Side-chain substitutions in a minibinder against a TspO/MBR related protein

The target, a TspO/MBR related protein from Staphylococcaceae: MKPIIQFVFHLVTPLILGKAVGKLSTKSAPRQYKKLKQPPFAPPRKIFAPMWTFLYLTMGLAHALVKRKGDRKASRLFKVHLMINYTWSFLFFRLRKRQLALVNSIMIWVTMYAVLVKFFKVSRLAGIILLPYTLWTTFAAYLTLGSWYLNRAK

The starting binder, 88 residues long: QSLIEFLIFILARSGNPITRAGAPKMKRIVDKYDAILAPLRAKLAALRAKYGDPDHDEVVAQEDEVEDVEDEELEQLLRIMMYAYMND

Predicted structure:
């Protein structure tokens, strides 16, 4: 029972924390997002919520697999990365610091690839499960940079 | 509500003492805000019954007050959860 409880905890906690951060940080997000110029191929706003639900669940699963194998360094790096991920919502939407959000996105992207490397070394399955998130963070970095560049003069 | 109780349950059964300590901290926050929210929610229910119109100014204002207090609770719970999670 305790191992199953611990696995479920690590599986769902990224999503639960993400939902809480989203609620607290983005009350005005739909209006704010519409006002910014977006780079080519920016996805519709309605895709973000279900996409992040899926990604947080895959991240939680990958981390739960790594945690079950007992690798504390990989687990800690993932948790640090996750906190950087959550910080972006507050910087961009609630605090409206777009330059800091850009820096934060670069940190997300760099730390995500470090996490990916460690996860693959611990468990190939964990690394594979994390791949959709790594692709999304690369695309999100493009979106954040493009949004910043197109709106930097304003 | 039941999600928060689930998290308290899981934290209390952690082998990590820092993570386990999060459970009573979250419980104290939930109990504190249950006491604060009870009269606010009772007032909201009375206003809904009195006016019937969900868009009535007094109903909307009370809904906003309840939501603001609920957001305060969520923020405090979030901080406890993040600390427990980072140290697990």
């Amino acid at each position: 029972m305790k191992p199953i409880i611990q696995f479920v905890f690590h599986l769902v906690t990224p999503l639960i924390l993400g939902k809480a951060v989203g609620k607290l940080s983005t009350k005005s997000a739909p209006r704010q997002y519409k006002k910014l110029k977006q780079p080519p191929f920016a996805p519709p706003r309605k895709i973000f919520a279900p996409m992040w639900t899926f990604l947080y669940l895959t991240m939680g699963l990958a981390h739960a697999l790594v945690k079950r194998k007992g690798d504390r360094k990989a687990s800690r790096l993932f948790k640090v990365h996750l906190m950087i991920n959550y910080t972006w919502s507050f910087l961009f939407f609630r605090l409206r610091k777009r330059q800091l959000a850009l820096v934060n996105s670069i940190m997300i992207w760099v730390t995500m690839y470090a996490v990916l490397v460690k996860f693959f070394k611990v468990s190939r399955l964990a690394g594979i499960i994390l791949l959709p998130y790594t692709l999304w963070t690369t695309f999100a970095a493009y979106l954040t940079l493009g949004s910043w560049y197109l709106n930097r003069a304003k | 509500q039941s999600l928060i109780e689930f998290l308290i349950f899981i934290l209390a059964r952690s082998g990590n003492p820092i993570t386990r300590a999060g459970a009573p901290k979250m419980k104290r926050i939930v109990d504190k805000y249950d006491a604060i929210l009870a009269p606010l929610r009772a007032k909201l229910a009375a206003l809904r019954a009195k006016y019937g119109d969900p868009d009535h100014d007094e109903v909307v204002a009370q809904e906003d007050e309840v939501e603001d207090v609920e957001d305060e609770e969520l923020e405090q719970l979030l901080r406890i959860m993040m600390y427990a999670y980072m140290n697990d």

The site follows a largely hydrophobic helical stretch of the target from Ile5 to Leu24, with Lys23 and Lys27 at one end, and includes a helical patch around Lys79 and Met83. Below, residues belong to the binder unless assigned to the target. Structures and changes in binding alike come from calculation, not measurement.

Glu67, in the third helix, grazes target Lys23 and Lys27. What does Glu67Asn do?

It gives a predicted gain and becomes the baseline, the design on which further mutants are built. Asn67 hydrogen-bonds to target Lys23, suggesting that the shorter amide is better placed. Elsewhere, Met81 meets target Ile16 and Leu17.

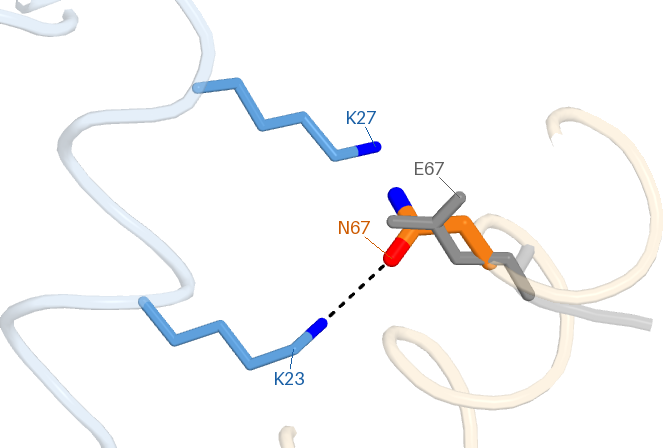
Glu67Asn beside target Lys23 and Lys27, with the old side chain gray, the new one orange and target residues blue. Each close-up shows one of several predicted models, with close polar atoms joined by dashes; some don't hold up in repeat predictions, and the text doesn't count them.

Leu3, in the first helix, rests against target Ile16 and Lys19. How does Leu3Trp fare?

Predicted binding hardly moves, so leucine stays. Tryptophan keeps target Ile16 but loses Lys19, and its extra bulk seems to add nothing useful.

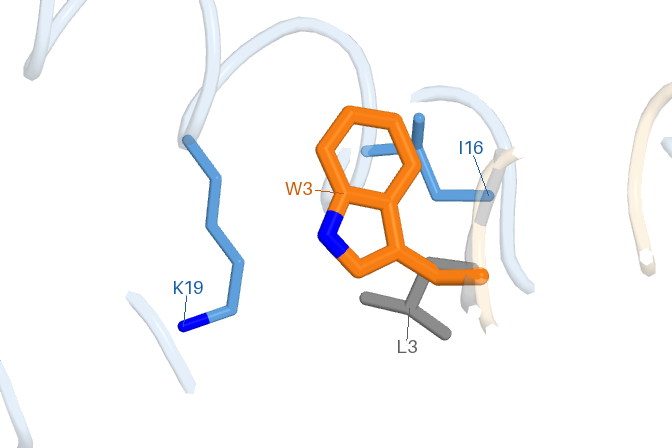
Leu3Trp with target Ile16 and Lys19.

Further along that helix, Arg13 just reaches target Ile5. What follows from Arg13Met?

The calculation is indifferent, and the baseline stands. Methionine makes fuller nonpolar contact with target Ile5, apparently too little to matter.

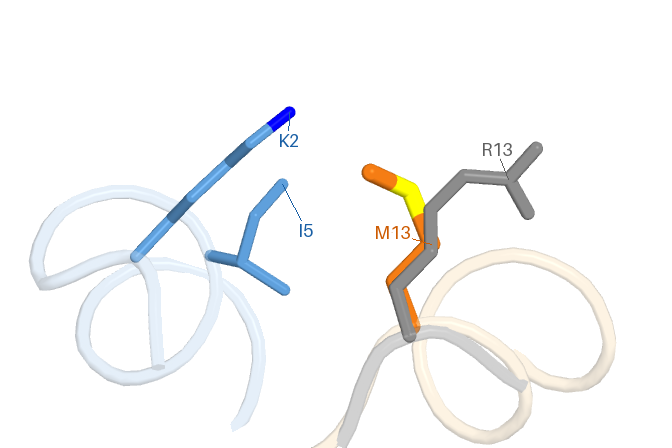
Arg13Met with target Lys2 and Ile5.

Loop residue Ser14 has no lasting contact. In the third helix, Asp71 forms salt bridges with target Lys23 and Lys27, Glu75 pairs with target Arg94, and both touch target Leu24. What happens with Ser14Thr, Asp71Ala and Glu75Lys together?

The mutant is predicted to match the baseline and is set aside. Those salt bridges vanish and Lys75 sits near the like-charged target Arg94, while Thr14 skims target Ile5 and Gln6. Either the bridges contribute little or other changes offset their loss.

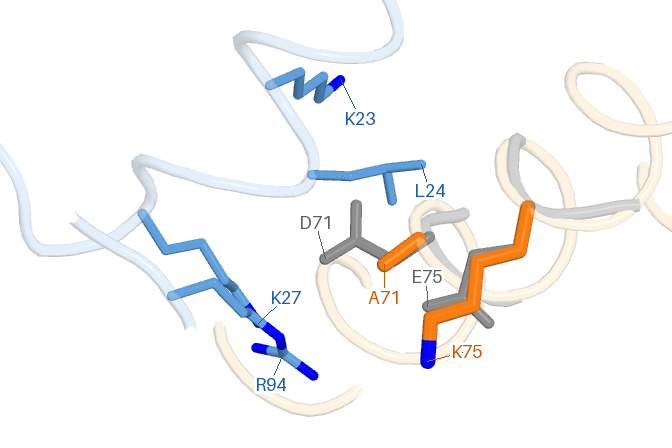
Asp71Ala and Glu75Lys with target Lys23, Leu24, Lys27 and Arg94.

Given that Ser14 has no regular partner on the target, what does Ser14Tyr bring?

A predicted loss results, and serine remains. Tyrosine gains contact with target Met1 and Ile5, which does not explain the outcome. Since threonine is tolerated in the previous mutant, the ring may be too bulky for this loop.

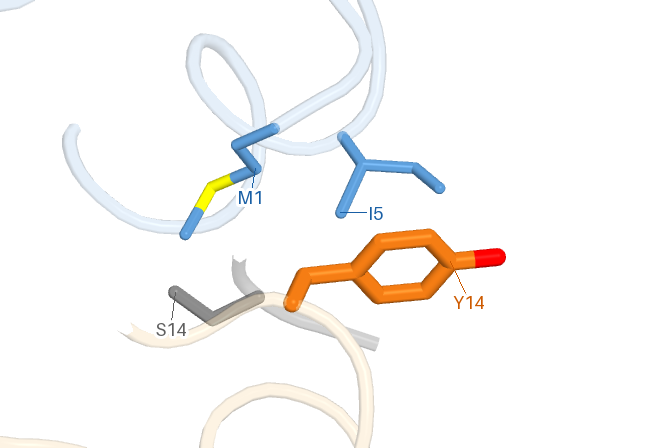
Ser14Tyr with target Met1 and Ile5.

Gly15 in the loop and Asp57 in the third helix lack stable target contacts, while Leu74 lies against target Ala20, Lys23 and Leu24. How do Gly15Asp, Asp57Pro and Leu74Thr perform together?

The calculation favors them, and all three enter the baseline. Thr74 keeps leucine's partners, Asp15 brushes target Met1, and Pro57 remains unengaged. Glu70 gains a salt bridge to target Lys23 as Glu75 loses its own. The smaller threonine may let the helix settle differently, but no substitution can be credited alone.

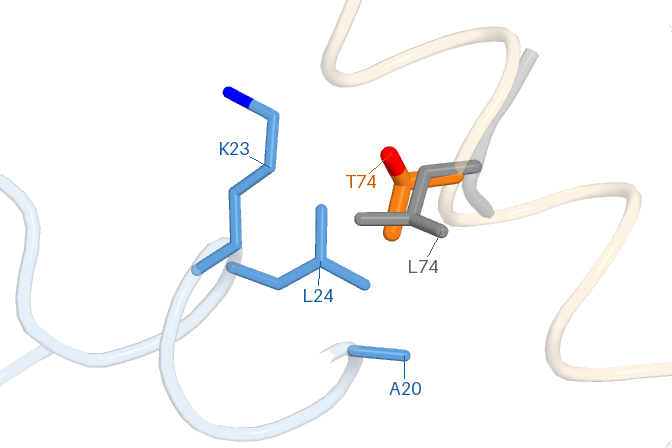
Leu74Thr with target Ala20, Lys23 and Leu24.

In the third helix, Leu78 touches target Leu17, Ala20 and Val21, and Tyr85 nestles among target Phe9, Thr13, Pro14, Leu17, Lys79 and Leu82. Terminal Asp88 touches target Phe9 and hydrogen-bonds to target His10. What comes of Leu78Phe, Tyr85Arg and Asp88Leu?

The predicted loss is large, and the baseline is kept. The binder cannot be placed reliably, so its new contacts are unknown. Putting a charge in tyrosine's largely nonpolar niche is a plausible cause, though the other substitutions may contribute.

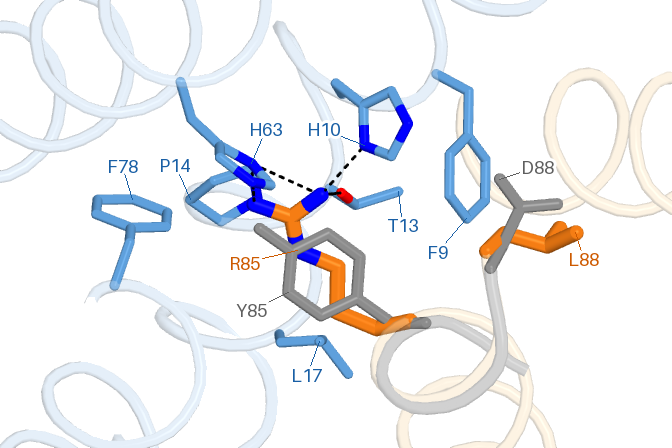
Tyr85Arg and Asp88Leu with target residues including Phe9, His10, Thr13 and Leu17.

Leu78 and Tyr85 both border target Leu17. What is the effect of Leu78Lys with Tyr85Thr?

This pair is strongly disfavored by the calculation and is dropped. Lys78 touches target Ala20 and Leu24 but leaves Leu17 and Val21. Thr85 retains a backbone hydrogen bond to target Lys79 and meets target Met83, but the ring's broad packing disappears. Lost hydrophobic coverage at either or both positions is the likely reason.

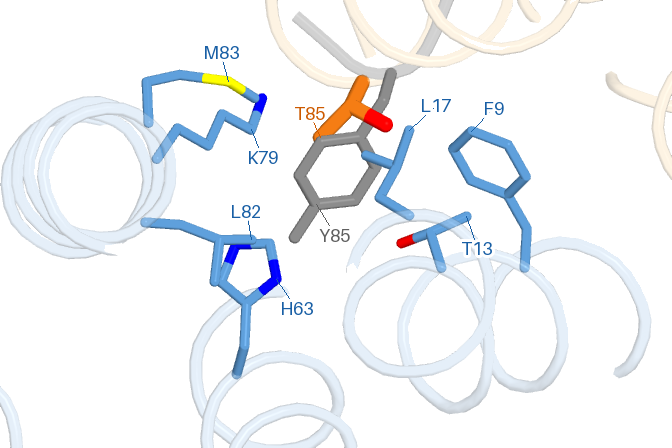
Tyr85Thr with target residues including Phe9, Leu17, Lys79 and Met83.

With Asp88 next to target Phe9 and His10, what does Asp88Ile do alone?

It makes little predicted difference, so aspartate stays. Isoleucine contacts target Met1 and Phe9 and preserves a backbone hydrogen bond to target Lys67. The bond to target His10 appears replaceable.

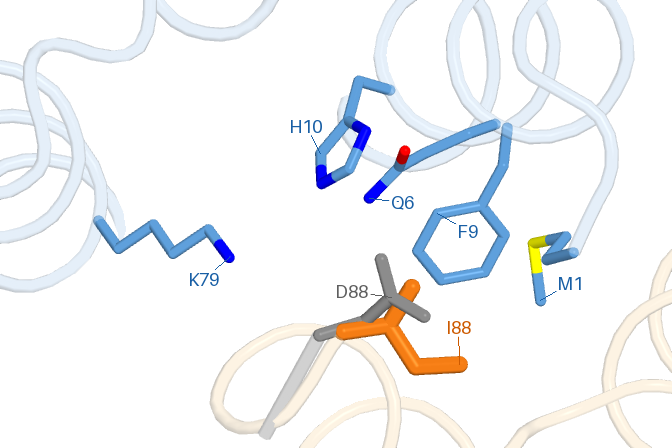
Asp88Ile with target residues including Met1, Phe9 and His10.

Leu7, in the first helix, spans target Phe9 and Ile16, while Asn67 now only skirts target Lys23 and Lys27. How do Leu7Ala and Asn67Asp compare?

They come out level in the calculation and are not retained. Ala7 scarcely reaches target Ile16. Asp67 forms a salt bridge with target Lys27 as Asp68 and Glu70 lose theirs, so charge pairing may simply be redistributed.

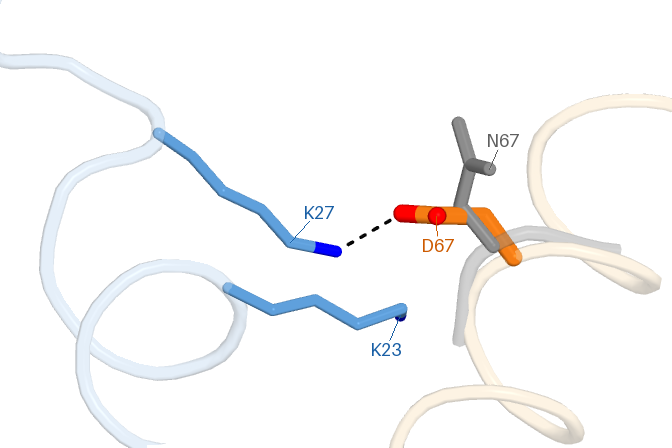
Asn67Asp with target Lys23 and Lys27.

Arg13 still makes only glancing contact with target Ile5. What does Arg13Phe change?

Predicted binding is much the same, and arginine remains. Like methionine, phenylalanine leans on target Ile5, suggesting that nonpolar contact here is worth little.

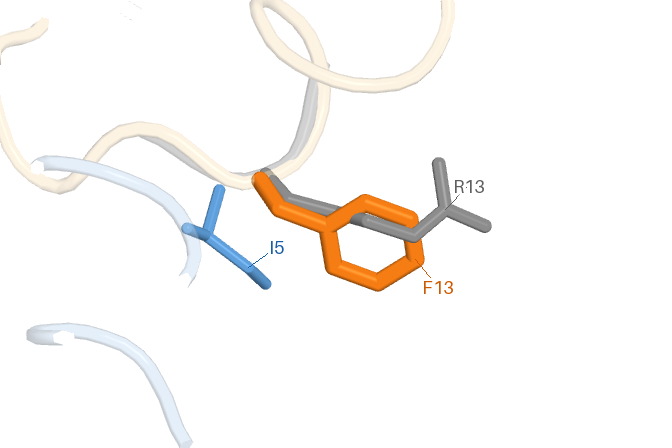
Arg13Phe with target Ile5.

Leu11, in the first helix, touches target Phe9, and Met81, in the third, touches target Ile16 and Leu17. What results from Leu11Glu with Met81Ile?

A predicted gain makes this mutant the baseline. Glu11 still meets target Phe9, Ile81 keeps target Leu17, and Tyr85 and Asp88 now pack against target His10. The less flexible isoleucine may seat the helix better, or glutamate may suit a partly exposed position; their effects are not separated.

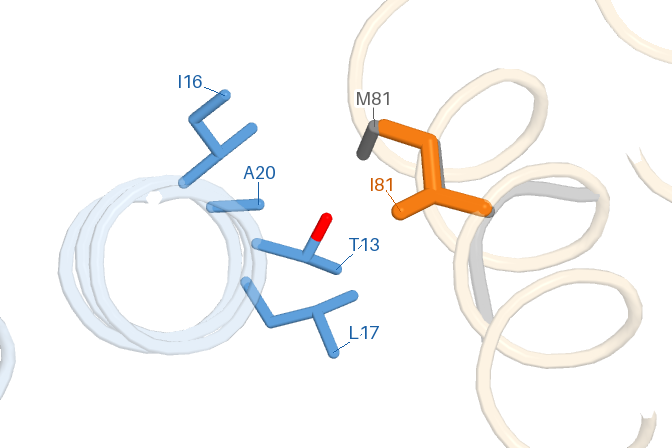
Met81Ile with target Thr13, Ile16, Leu17 and Ala20.

Glu11 adjoins target Phe9, Glu70 pairs with target Lys23, and Glu75 grazes target Leu24. What about Glu11Gln, Glu70Ile and Glu75Asp?

The calculation shows no preference, leaving the baseline in place. Gln11 and Asp75 keep the same neighbors, while Ile70 lies along target Lys23, perhaps compensating for the salt bridge with nonpolar contact.

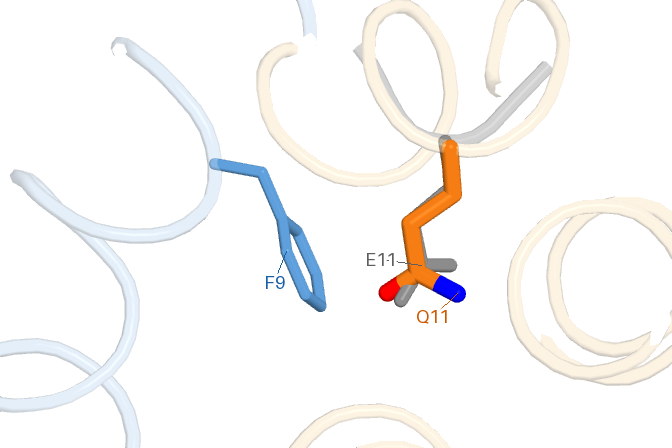
Glu11Gln with target Phe9.

Thr19, in the second helix, also touches target Phe9. How does Thr19Ile fare?

Neither gain nor loss is predicted, and threonine stays. Isoleucine meets the same ring, so either branched side chain seems adequate.

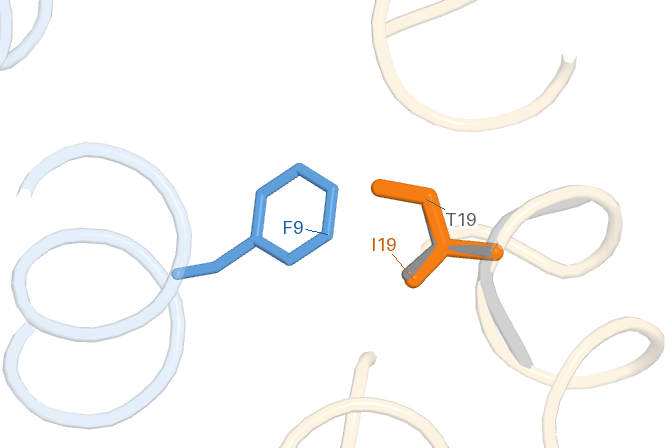
Thr19Ile with target Phe9.

In the first helix, Phe6 covers target Val8 and Val12, and Ile10 covers target Ile5, Val8 and Phe9. Met82, in the third, touches target Leu17 and Met83. What happens with Phe6Gln, Ile10Glu and Met82Arg?

They bring a large predicted loss and are discarded. Gln6 disengages, Glu10 keeps only target Ile5, and Arg82 only target Met83. Polar groups probably suit these greasy surfaces poorly, though each one's share is unknown.

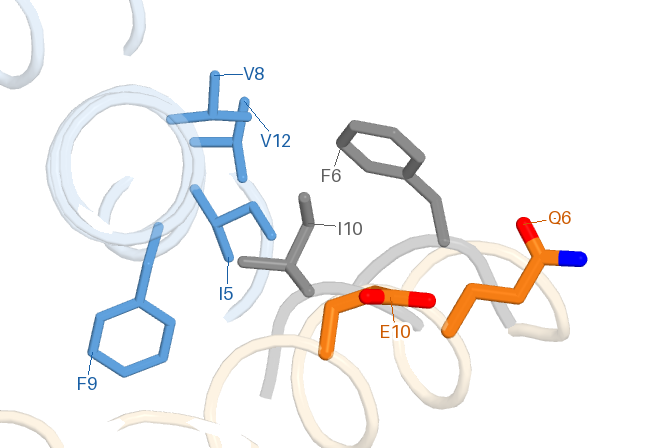
Phe6Gln and Ile10Glu with target Ile5, Val8, Phe9 and Val12.

The best design, a large predicted gain over the start, carries Leu11Glu, Gly15Asp, Asp57Pro, Glu67Asn, Leu74Thr and Met81Ile: QSLIEFLIFIEARSDNPITRAGAPKMKRIVDKYDAILAPLRAKLAALRAKYGDPDHPEVVAQEDEVNDVEDEETEQLLRIIMYAYMND

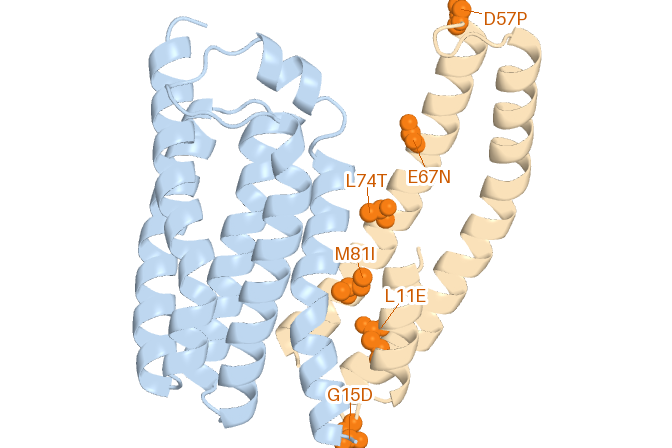
The final complex, with the target pale blue, the binder pale orange and side chains that differ from the start as orange spheres.

The predictions favor hydrophobic coverage of this target: Phe6 and Ile10 around target Val8, Leu78 and Met82 around target Leu17, and aromatic Tyr85 between target Phe9 and Leu82. Evidence for these positions comes from combined substitutions. Near target Lys23, the calculation favors a short polar residue at 67. Thr74, Asp15 and Pro57 are favored as a group, as are Glu11 and Ile81.

The changes tried at 3, 13 and 19 bring no predicted benefit, and individual salt bridges appear negotiable. The predictions argue against a bulky ring at 14 and, most strongly, against replacing the central hydrophobic side chains with charged or small polar ones.